Our target is the sugar fermentation stimulation protein homolog.

Here is its sequence: MVKLPENLVKARFLSRPNRFTVVAEGEGGPFTAFLADPGRLTELLLPGTELFLAPAKESAGRKTLYDVVLAYRGGIFISLDSRLPNRLFAAAFHGRKLVPFIGYRELTSEVKTGSSRLDFLLTGSEPELPPCYVEVKSVTLVSDGNVALFPDAPTARGTRHLEELMGLKYRGCRAAVVFIIQREDADFFAPNESTDPLFARALRQAAEAGVEIYAYRCRISLKAACLADAVPVRLDVYF

And here is the starting minibinder: NDEDSEEKSEELFKEFMKKIDDASEEDKEKLKKEYKDYPDGSGISEGEAFLAIKRILGIDGDIAYLTDEDIDKIFEKVENL

Predicted starting complex, target first:
């Protein structure tokens, strides 16, 4: 479980001047807010969508006084905080809630692998298992039929991370990509073929190479988020 | 309709481009670090990397005035340092 900021402010979405900026309507009129998530978010950021925002902790060099944290739509909260998935993964690991990784006792963040960094390295297994490299991906897009889709916009960096994981698998490590779906209403996960066919192909290639693929949905409230159920990963259906 | 908004957008973009060109070698190294190291597996979002670039360059303008195309060009310029 990860606590959310206690001082969230409610507003309504008005417009999105660019991918990092939202204009929202609060009690004192329109204001701008920072949105860290570069996704298109076209199914969530519609005029009138309720948003929950935290006051910005850094004021120097910023004209936006708020960060977007949550959207409320379809009767559920959806997290738009791209850092939350890594925190949820770490909390679930330390809470011994990640069944695929239960044999590991140590987690190291931001691990260099050649010219890249991956989110986590898992070690300290008894009996000894290969070190396990983990990349975590934030998912916010859930489409018709309750399918979570990644990415919400083309991601060359995401594709390069999969290539790095395949290289680590080839070198005898364990390698995994974990999709954390920042909402509760997904029944399964699939790569977003129509948005990023190169990422979708790389994900299938990674699976064939023995890279493990997991997806988890989240339970989100105004006060906290937690990693909830694992959902099936469907690589055999094209979206 | 805000004519002032379009002028601010163009002026802000030009300020980014000029300050990248004129940056000291020390600031160029900071820019490369923020762009190259953090987005690549660090858990830092693309938006936070952009805000760090703005901070290093000492630019006060509101990024709400920039278009996505402007943002892409600024990232490309930093990438090519």
């Amino acid at each position: 479980m990860v606590k959310l900021p206690e001082n969230l402010v409610k507003a309504r979405f008005l417009s999105r001047p660019n991918r990092f900026t939202v204009v929202a309507e609060g009690e004192g009129g329109p204001f701008t807010a920072f949105l860290a998530d570069p996704g298109r978010l076209t199914e969530l950021l519609l005029p009138g969508t309720e948003l929950f925002l935290a006051p910005a902790k850094e004021s120097a060099g910023r004209k936006t006084l708020y960060d977007v944290v949550l959207a409320y739509r379809g009767g559920i909260f959806i997290s738009l905080d791209s850092r939350l998935p890594n925190r949820l993964f770490a909390a679930a690991f330390h809470g011994r809630k990640l069944v695929p990784f239960i044999g590991y006792r140590e987690l190291t963040s931001e691990v260099k692998t050649g010219s890249s960094r991956l989110d986590f390295l898992l070690t300290g297994s008894e009996p000894e298992l290969p070190p396990c490299y983990v990349e975590v991906k934030s998912v916010t897009l859930v489409s018709d039929g309750n399918v979570a889709l990644f990415p919400d916009a083309p991601t060359a960096r995401g594709t390069r991370h999969l290539e790095e994981l395949m290289g680590l698998k080839y070198r005898g490590c364990r390698a995994a990509v974990v999709f954390i779906i920042q909402r509760e209403d997904a029944d399964f996960f699939a790569p977003n073929e129509s948005t990023d066919p190169l990422f979708a192909r790389a994900l299938r290639q990674a699976a064939e190479a023995g890279v493990e693929i997991y997806a988890y949905r989240c339970r989100i409230s105004l006060k906290a988020a937690c990693l909830a159920d694992a959902v099936p990963v469907r690589l055999d259906v094209y979206f | 309709n805000d004519e002032d908004s379009e002028e601010k957008s163009e002026e802000l973009f030009k300020e980014f481009m000029k300050k990248i060109d004129d940056a000291s070698e020390e600031d160029k190294e900071k820019l490369k670090k923020e762009y190259k190291d953090y987005p690549d597996g660090s858990g830092i979002s693309e938006g936070e990397a952009f805000l760090a670039i703005k901070r290093i360059l000492g630019i006060d303008g509101d990024i709400a005035y920039l278009t996505d195309e402007d943002i892409d060009k600024i990232f490309e310029k930093v990438e090519n340092l």

The structures are computed rather than measured, so every effect on binding is a prediction too.

We begin with the binder mutation Pro39Asp, and the predicted grip on the target tightens. Proline, in helix 2, rests against the target's Arg157. Aspartate instead forms a salt bridge with target Arg160, while binder Tyr38 settles against Arg157. Offering a negative charge to this basic patch plausibly helps. This mutant becomes the template, the best design so far, on which we build.

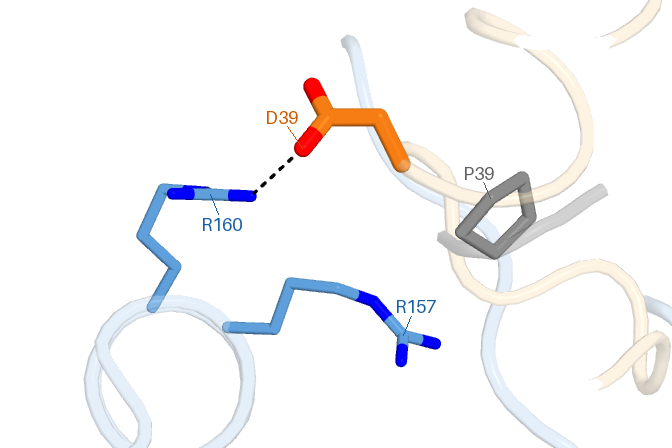
Pro39Asp beside target Arg157 and Arg160, with the old side chain gray, the new one orange and target residues blue. Throughout, dashed lines are the polar contacts of just the one model drawn; the description keeps to bonds found in a majority of the models.

Within the binder, Glu25Pro leaves predicted affinity about where it was. Neither residue makes a lasting target contact from this spot in helix 2. Proline often disturbs helices, but no penalty shows here, and we keep the template.

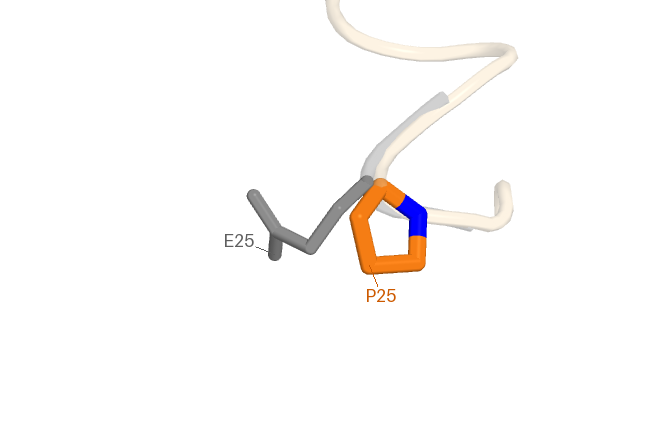
Glu25Pro, with no target residue near enough to draw.

With Tyr38Trp+Gly43Tyr+Ala64Tyr, affinity is expected to stay put. Tryptophan preserves the contacts with target Arg157. In the binder's loops, Tyr43 leans on target Glu110 and Arg117, moving its backbone hydrogen bond from Glu110 to Arg83, and Tyr64 extends alanine's contact with target Thr21 to Pro17 and Val23. The extra packing brings no clear gain, so we leave these mutations behind.

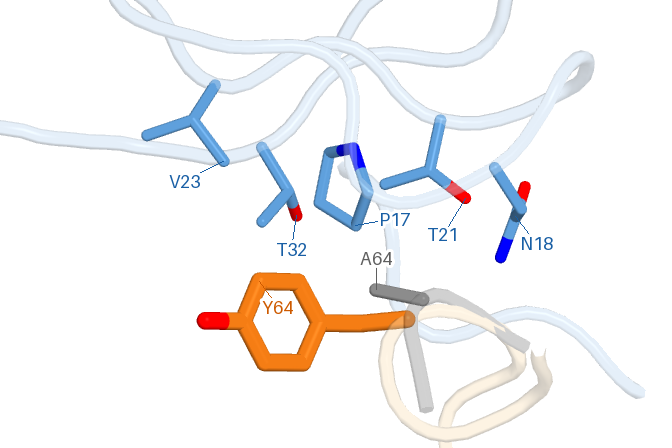
Ala64Tyr among target Pro17, Asn18, Thr21, Val23 and Thr32.

For Tyr38Trp alone, the modeled interface is likely on a par with the template's. Either aromatic ring lies against target Arg157, and the backbone hydrogen bond to that arginine persists. Tyrosine stays.

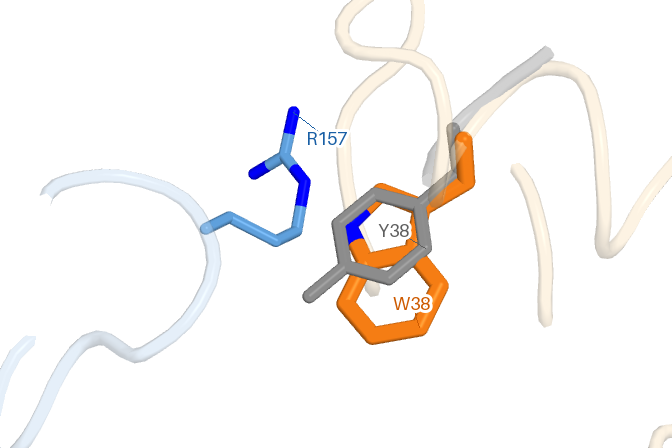
Tyr38Trp next to target Arg157.

The predicted grip of the Ser42Lys mutant neither tightens nor loosens. This loop position touches target Arg117 before and after. Lysine puts one positive charge near another, though its flexibility may soften the repulsion. The template stands.

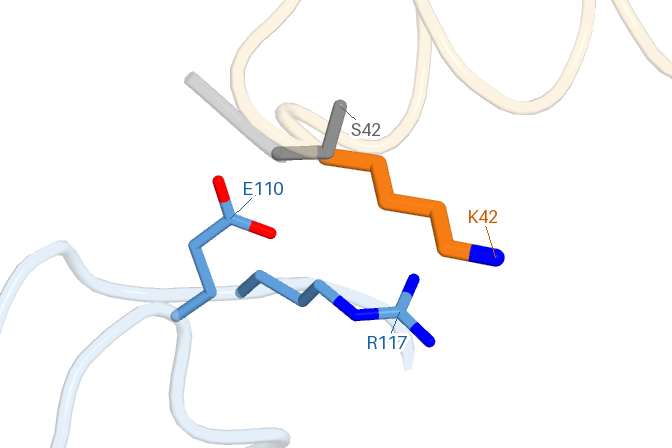
Ser42Lys with target Glu110 and Arg117.

The Asp39Phe change does not appreciably alter computed affinity. The salt bridge to target Arg160 gives way to packing and a backbone hydrogen bond with the same residue. Arginine can partner a ring as well as an acid, so charge seems not to be the only solution here. We retain aspartate.

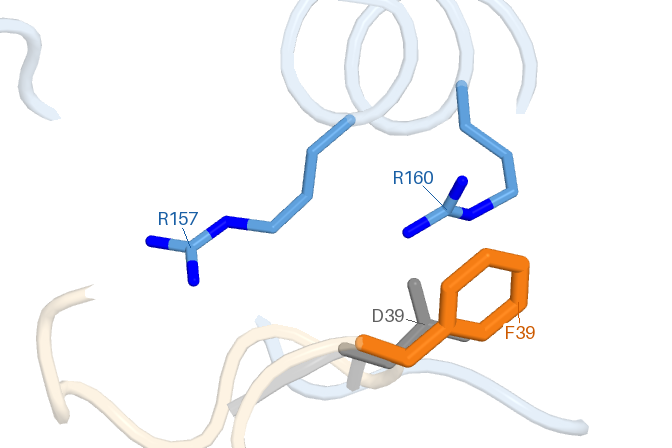
Asp39Phe near target Arg157 and Arg160.

If we make Glu34Ala, predicted affinity holds steady. Neither side chain consistently reaches the target from this helix 2 position. Elsewhere, binder Asp39 gains a backbone hydrogen bond to target Arg160 and binder Asp40 a salt bridge to target Arg117, without evident benefit. We do not adopt it.

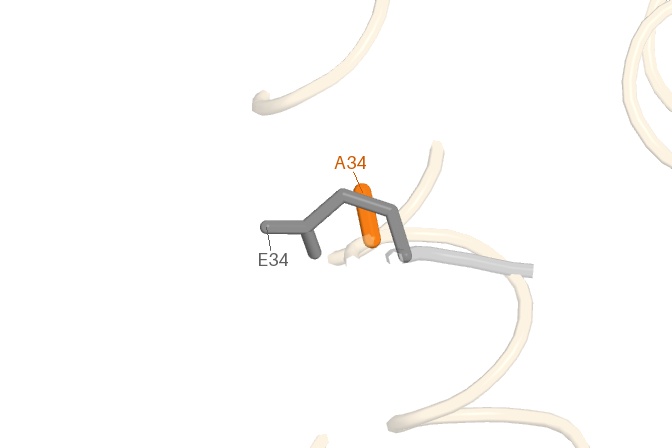
Glu34Ala, with no target residue close enough to show.

The modeled interface for Asp40Gln+Gly47Tyr+Ala64His is likely worse than the template's. Glutamine keeps the backbone pairing with target Arg117, but its packing moves from Ser116 and Arg117 to Ser115. Tyr47, in helix 3, meets target Phe20 and Phe34, and His64 adds target Thr32. Meanwhile, binder Glu48 and Leu51 stop packing against target Arg83 and Arg62, respectively. Losing an acid near arginine could hurt, as could crowding by tyrosine, but we cannot separate the effects. We discard all three.

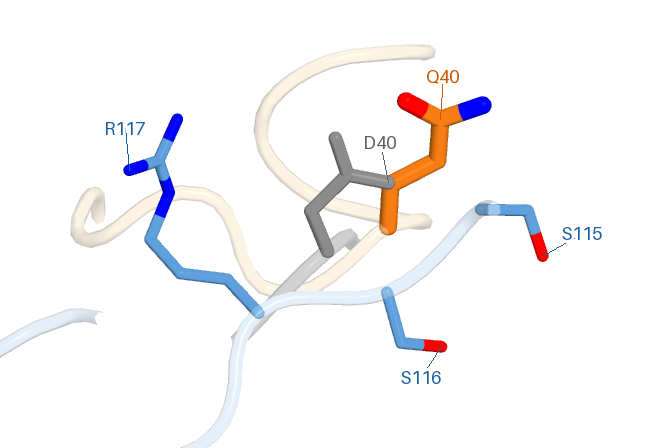
Asp40Gln alongside target Ser115, Ser116 and Arg117.

With Gly41Tyr+Glu46Lys+Ile63His, the predicted grip loosens. Loop residue Gly41 only grazes the target, whereas tyrosine engages a different patch, including Pro38, Phe150 and Pro151. The binder shifts, losing its Asp39 salt bridge and its Asp40 backbone pairing. In helix 3, Lys46 replaces a salt bridge to target Arg19 with a like charge. His63 keeps a backbone hydrogen bond to target Asn18 and also touches target Thr64. Displacement and repulsion are both reasonable suspects, and we return to the template.

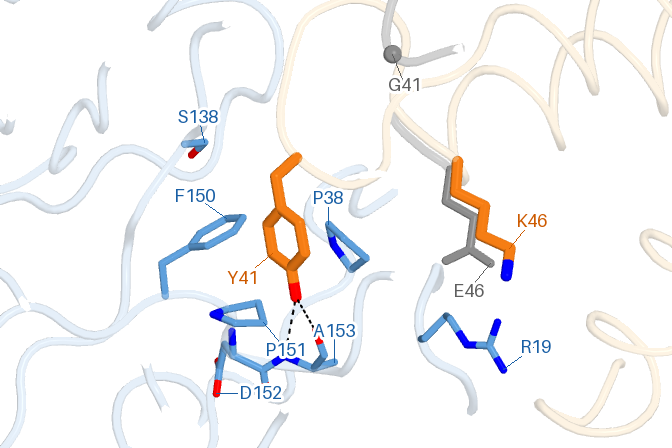
Gly41Tyr and Glu46Lys, with the old binder overlaid on the new pose, near target Arg19, Pro38, Ser138, Phe150 and Pro151.

Within the binder, Ala64Leu+Leu66Phe+Asp72Ser decreases predicted affinity sharply. Leu64 trades target Thr21 for Pro17 and Thr32, and Phe66 maintains the loop's backbone hydrogen bond to target Asn18. In helix 4, Ser72 hardly reaches target Arg19, where aspartate made a salt bridge. That loss is a plausible contributor, although the bulkier loop residues may share the blame. None carries forward.

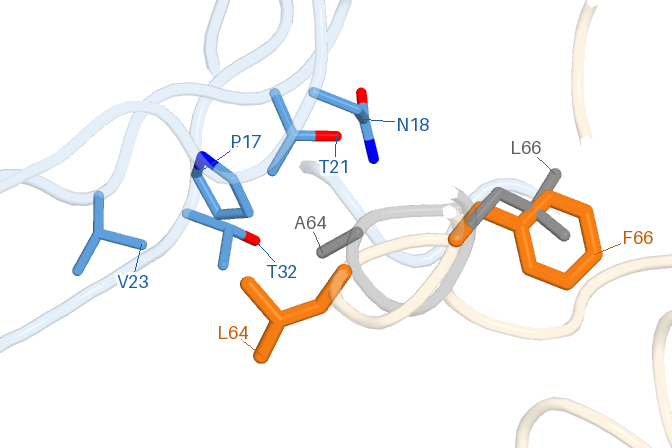
Ala64Leu and Leu66Phe by target Pro17, Asn18, Thr21, Val23 and Thr32.

In the case of Ser42Arg+Arg55Phe+Asp72Gln, affinity is expected to decrease. Arg42 still touches target Arg117 but brings a like charge, and Phe55, in helix 3, contacts target Ala60 as arginine did. Gln72 gives up the salt bridge to target Arg19. Since lysine was tolerated at 42, suspicion again falls on position 72, though this mutant does not isolate it. We set it aside.

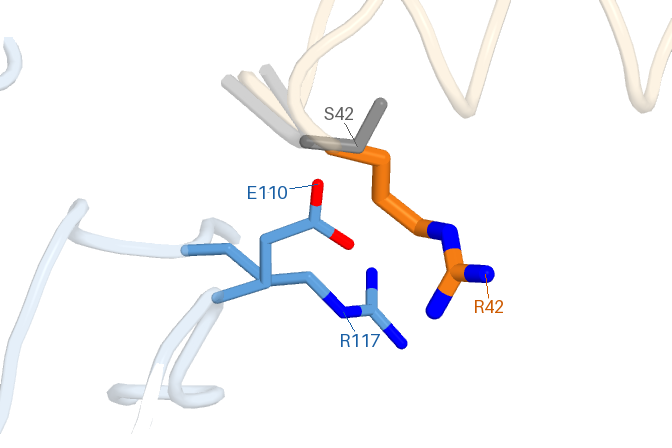
Ser42Arg with target Glu110 and Arg117.

For Asp39Trp+Ser42Lys+Gly47Ile, the computed interface is likely about equal to the template's. Trp39 exchanges the salt bridge for packing across target Ala156, Arg157 and Arg160, and Lys42 stays against target Arg117. Ile47 presses on target Phe20, Phe34 and Ala36, which glycine only skims, while binder Glu48 loses its packing with target Arg83. Gains and losses may cancel, and the template is unchanged.

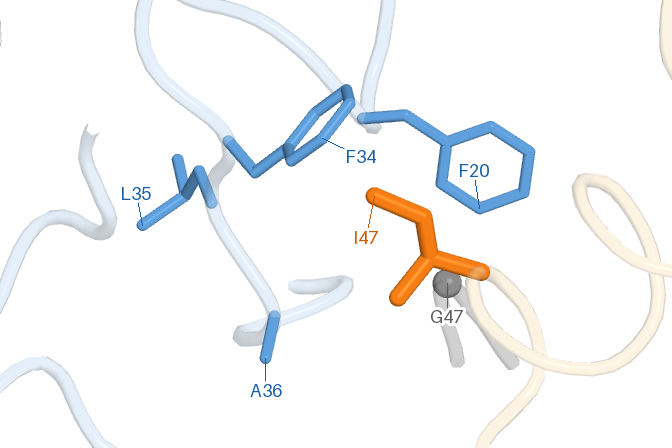
Gly47Ile facing target Phe20, Phe34, Leu35 and Ala36.

The modeled grip of the Gly41Leu+Asp62Glu+Asp68Trp mutant loosens. Leu41 contacts target Glu110 and Arg117, while binder Asp40 swaps its backbone pairing with Arg117 for a salt bridge. Loop position 62 remains against target Lys63. In helix 4, Trp68 lies along target Arg16, Asn18 and Arg19 but forfeits aspartate's salt bridge and hydrogen bonds to Arg19. Bulk may be a poor substitute for those polar links. We drop this set.

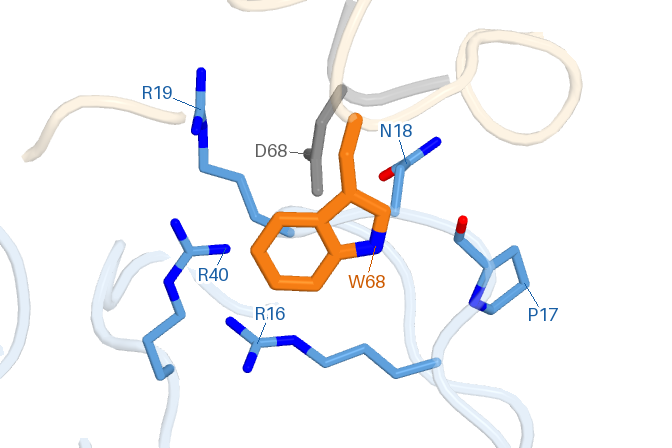
Asp68Trp amid target Arg16, Pro17, Asn18, Arg19 and Arg40.

The Tyr38Gln change leaves the binder's predicted affinity essentially unaltered. Glutamine loses the packing against target Arg157 but keeps the backbone hydrogen bond, which suggests that the ring is dispensable. We stay with the template.

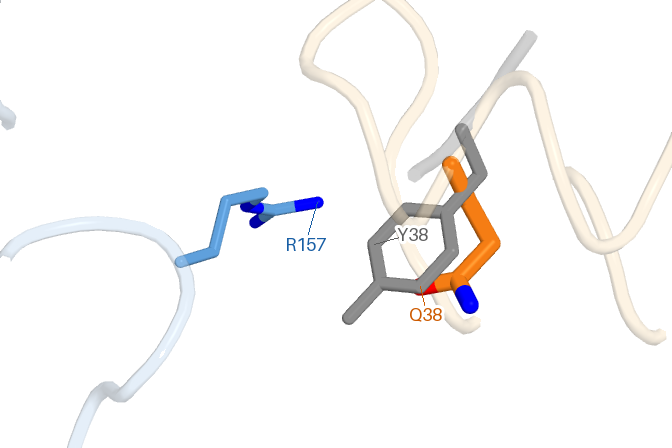
Tyr38Gln beside target Arg157.

With Tyr38Trp+Asp40Glu+Gly43Ala, affinity is predicted to increase. Trp38 holds the existing contacts with target Arg157. Glu40, one carbon longer than aspartate, forms salt bridges to target Lys112 and Arg117 while preserving the backbone pairing. Ala43 keeps its backbone hydrogen bond to target Glu110 and now packs against it too. Tryptophan alone made no clear difference, so the longer acid and the added methyl group are the likelier contributors, though neither is tested separately. We keep all three.

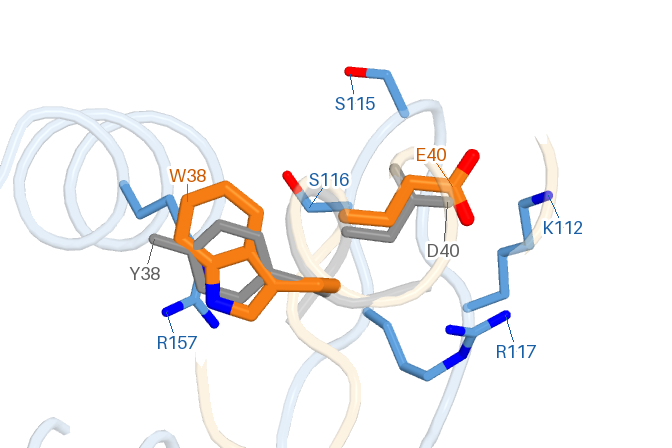
Asp40Glu and Tyr38Trp with target Lys112, Ser115, Ser116, Arg117 and Arg157.

The best design overall therefore carries Tyr38Trp+Pro39Asp+Asp40Glu+Gly43Ala. It is predicted to bind better than the starting design, and its interface is modeled with confidence.

Here is its sequence: NDEDSEEKSEELFKEFMKKIDDASEEDKEKLKKEYKDWDEGSAISEGEAFLAIKRILGIDGDIAYLTDEDIDKIFEKVENL

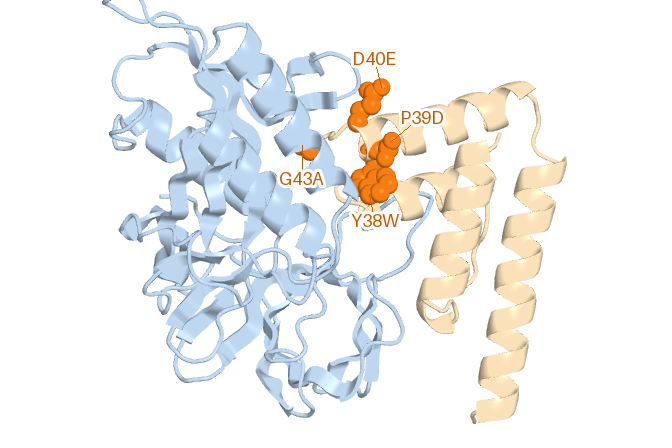
The final complex, with the target pale blue, the binder pale orange and side chains that differ from the start as orange spheres.

So what does this target want? The predictions favor acids facing its basic residues. Binder Glu46, Asp68 and Asp72 surround target Arg19, and every mutant that removes one fares worse, though always alongside other mutations. Binder Glu40 pairs with target Lys112 and Arg117, and binder Glu48 with target Arg83. At binder position 39, aspartate suits target Arg160, but an aromatic ring does about as well.

The favored design also keeps hydrophobic cover, with binder Phe50, Ile63, Ile71 and Phe75 on target Phe20, and binder Leu51 on target Phe34. Binder positions 38, 40, 43, 63 and 66 supply backbone hydrogen bonds, with 38 accepting several side chains and alanine fitting at 43. Glycine looks safest at 41, since both mutants that enlarge it lose the neighboring backbone pairing. Above all, the predictions argue against giving up the acids around target Arg19, and they offer no clear reward for bulk that merely adds contact.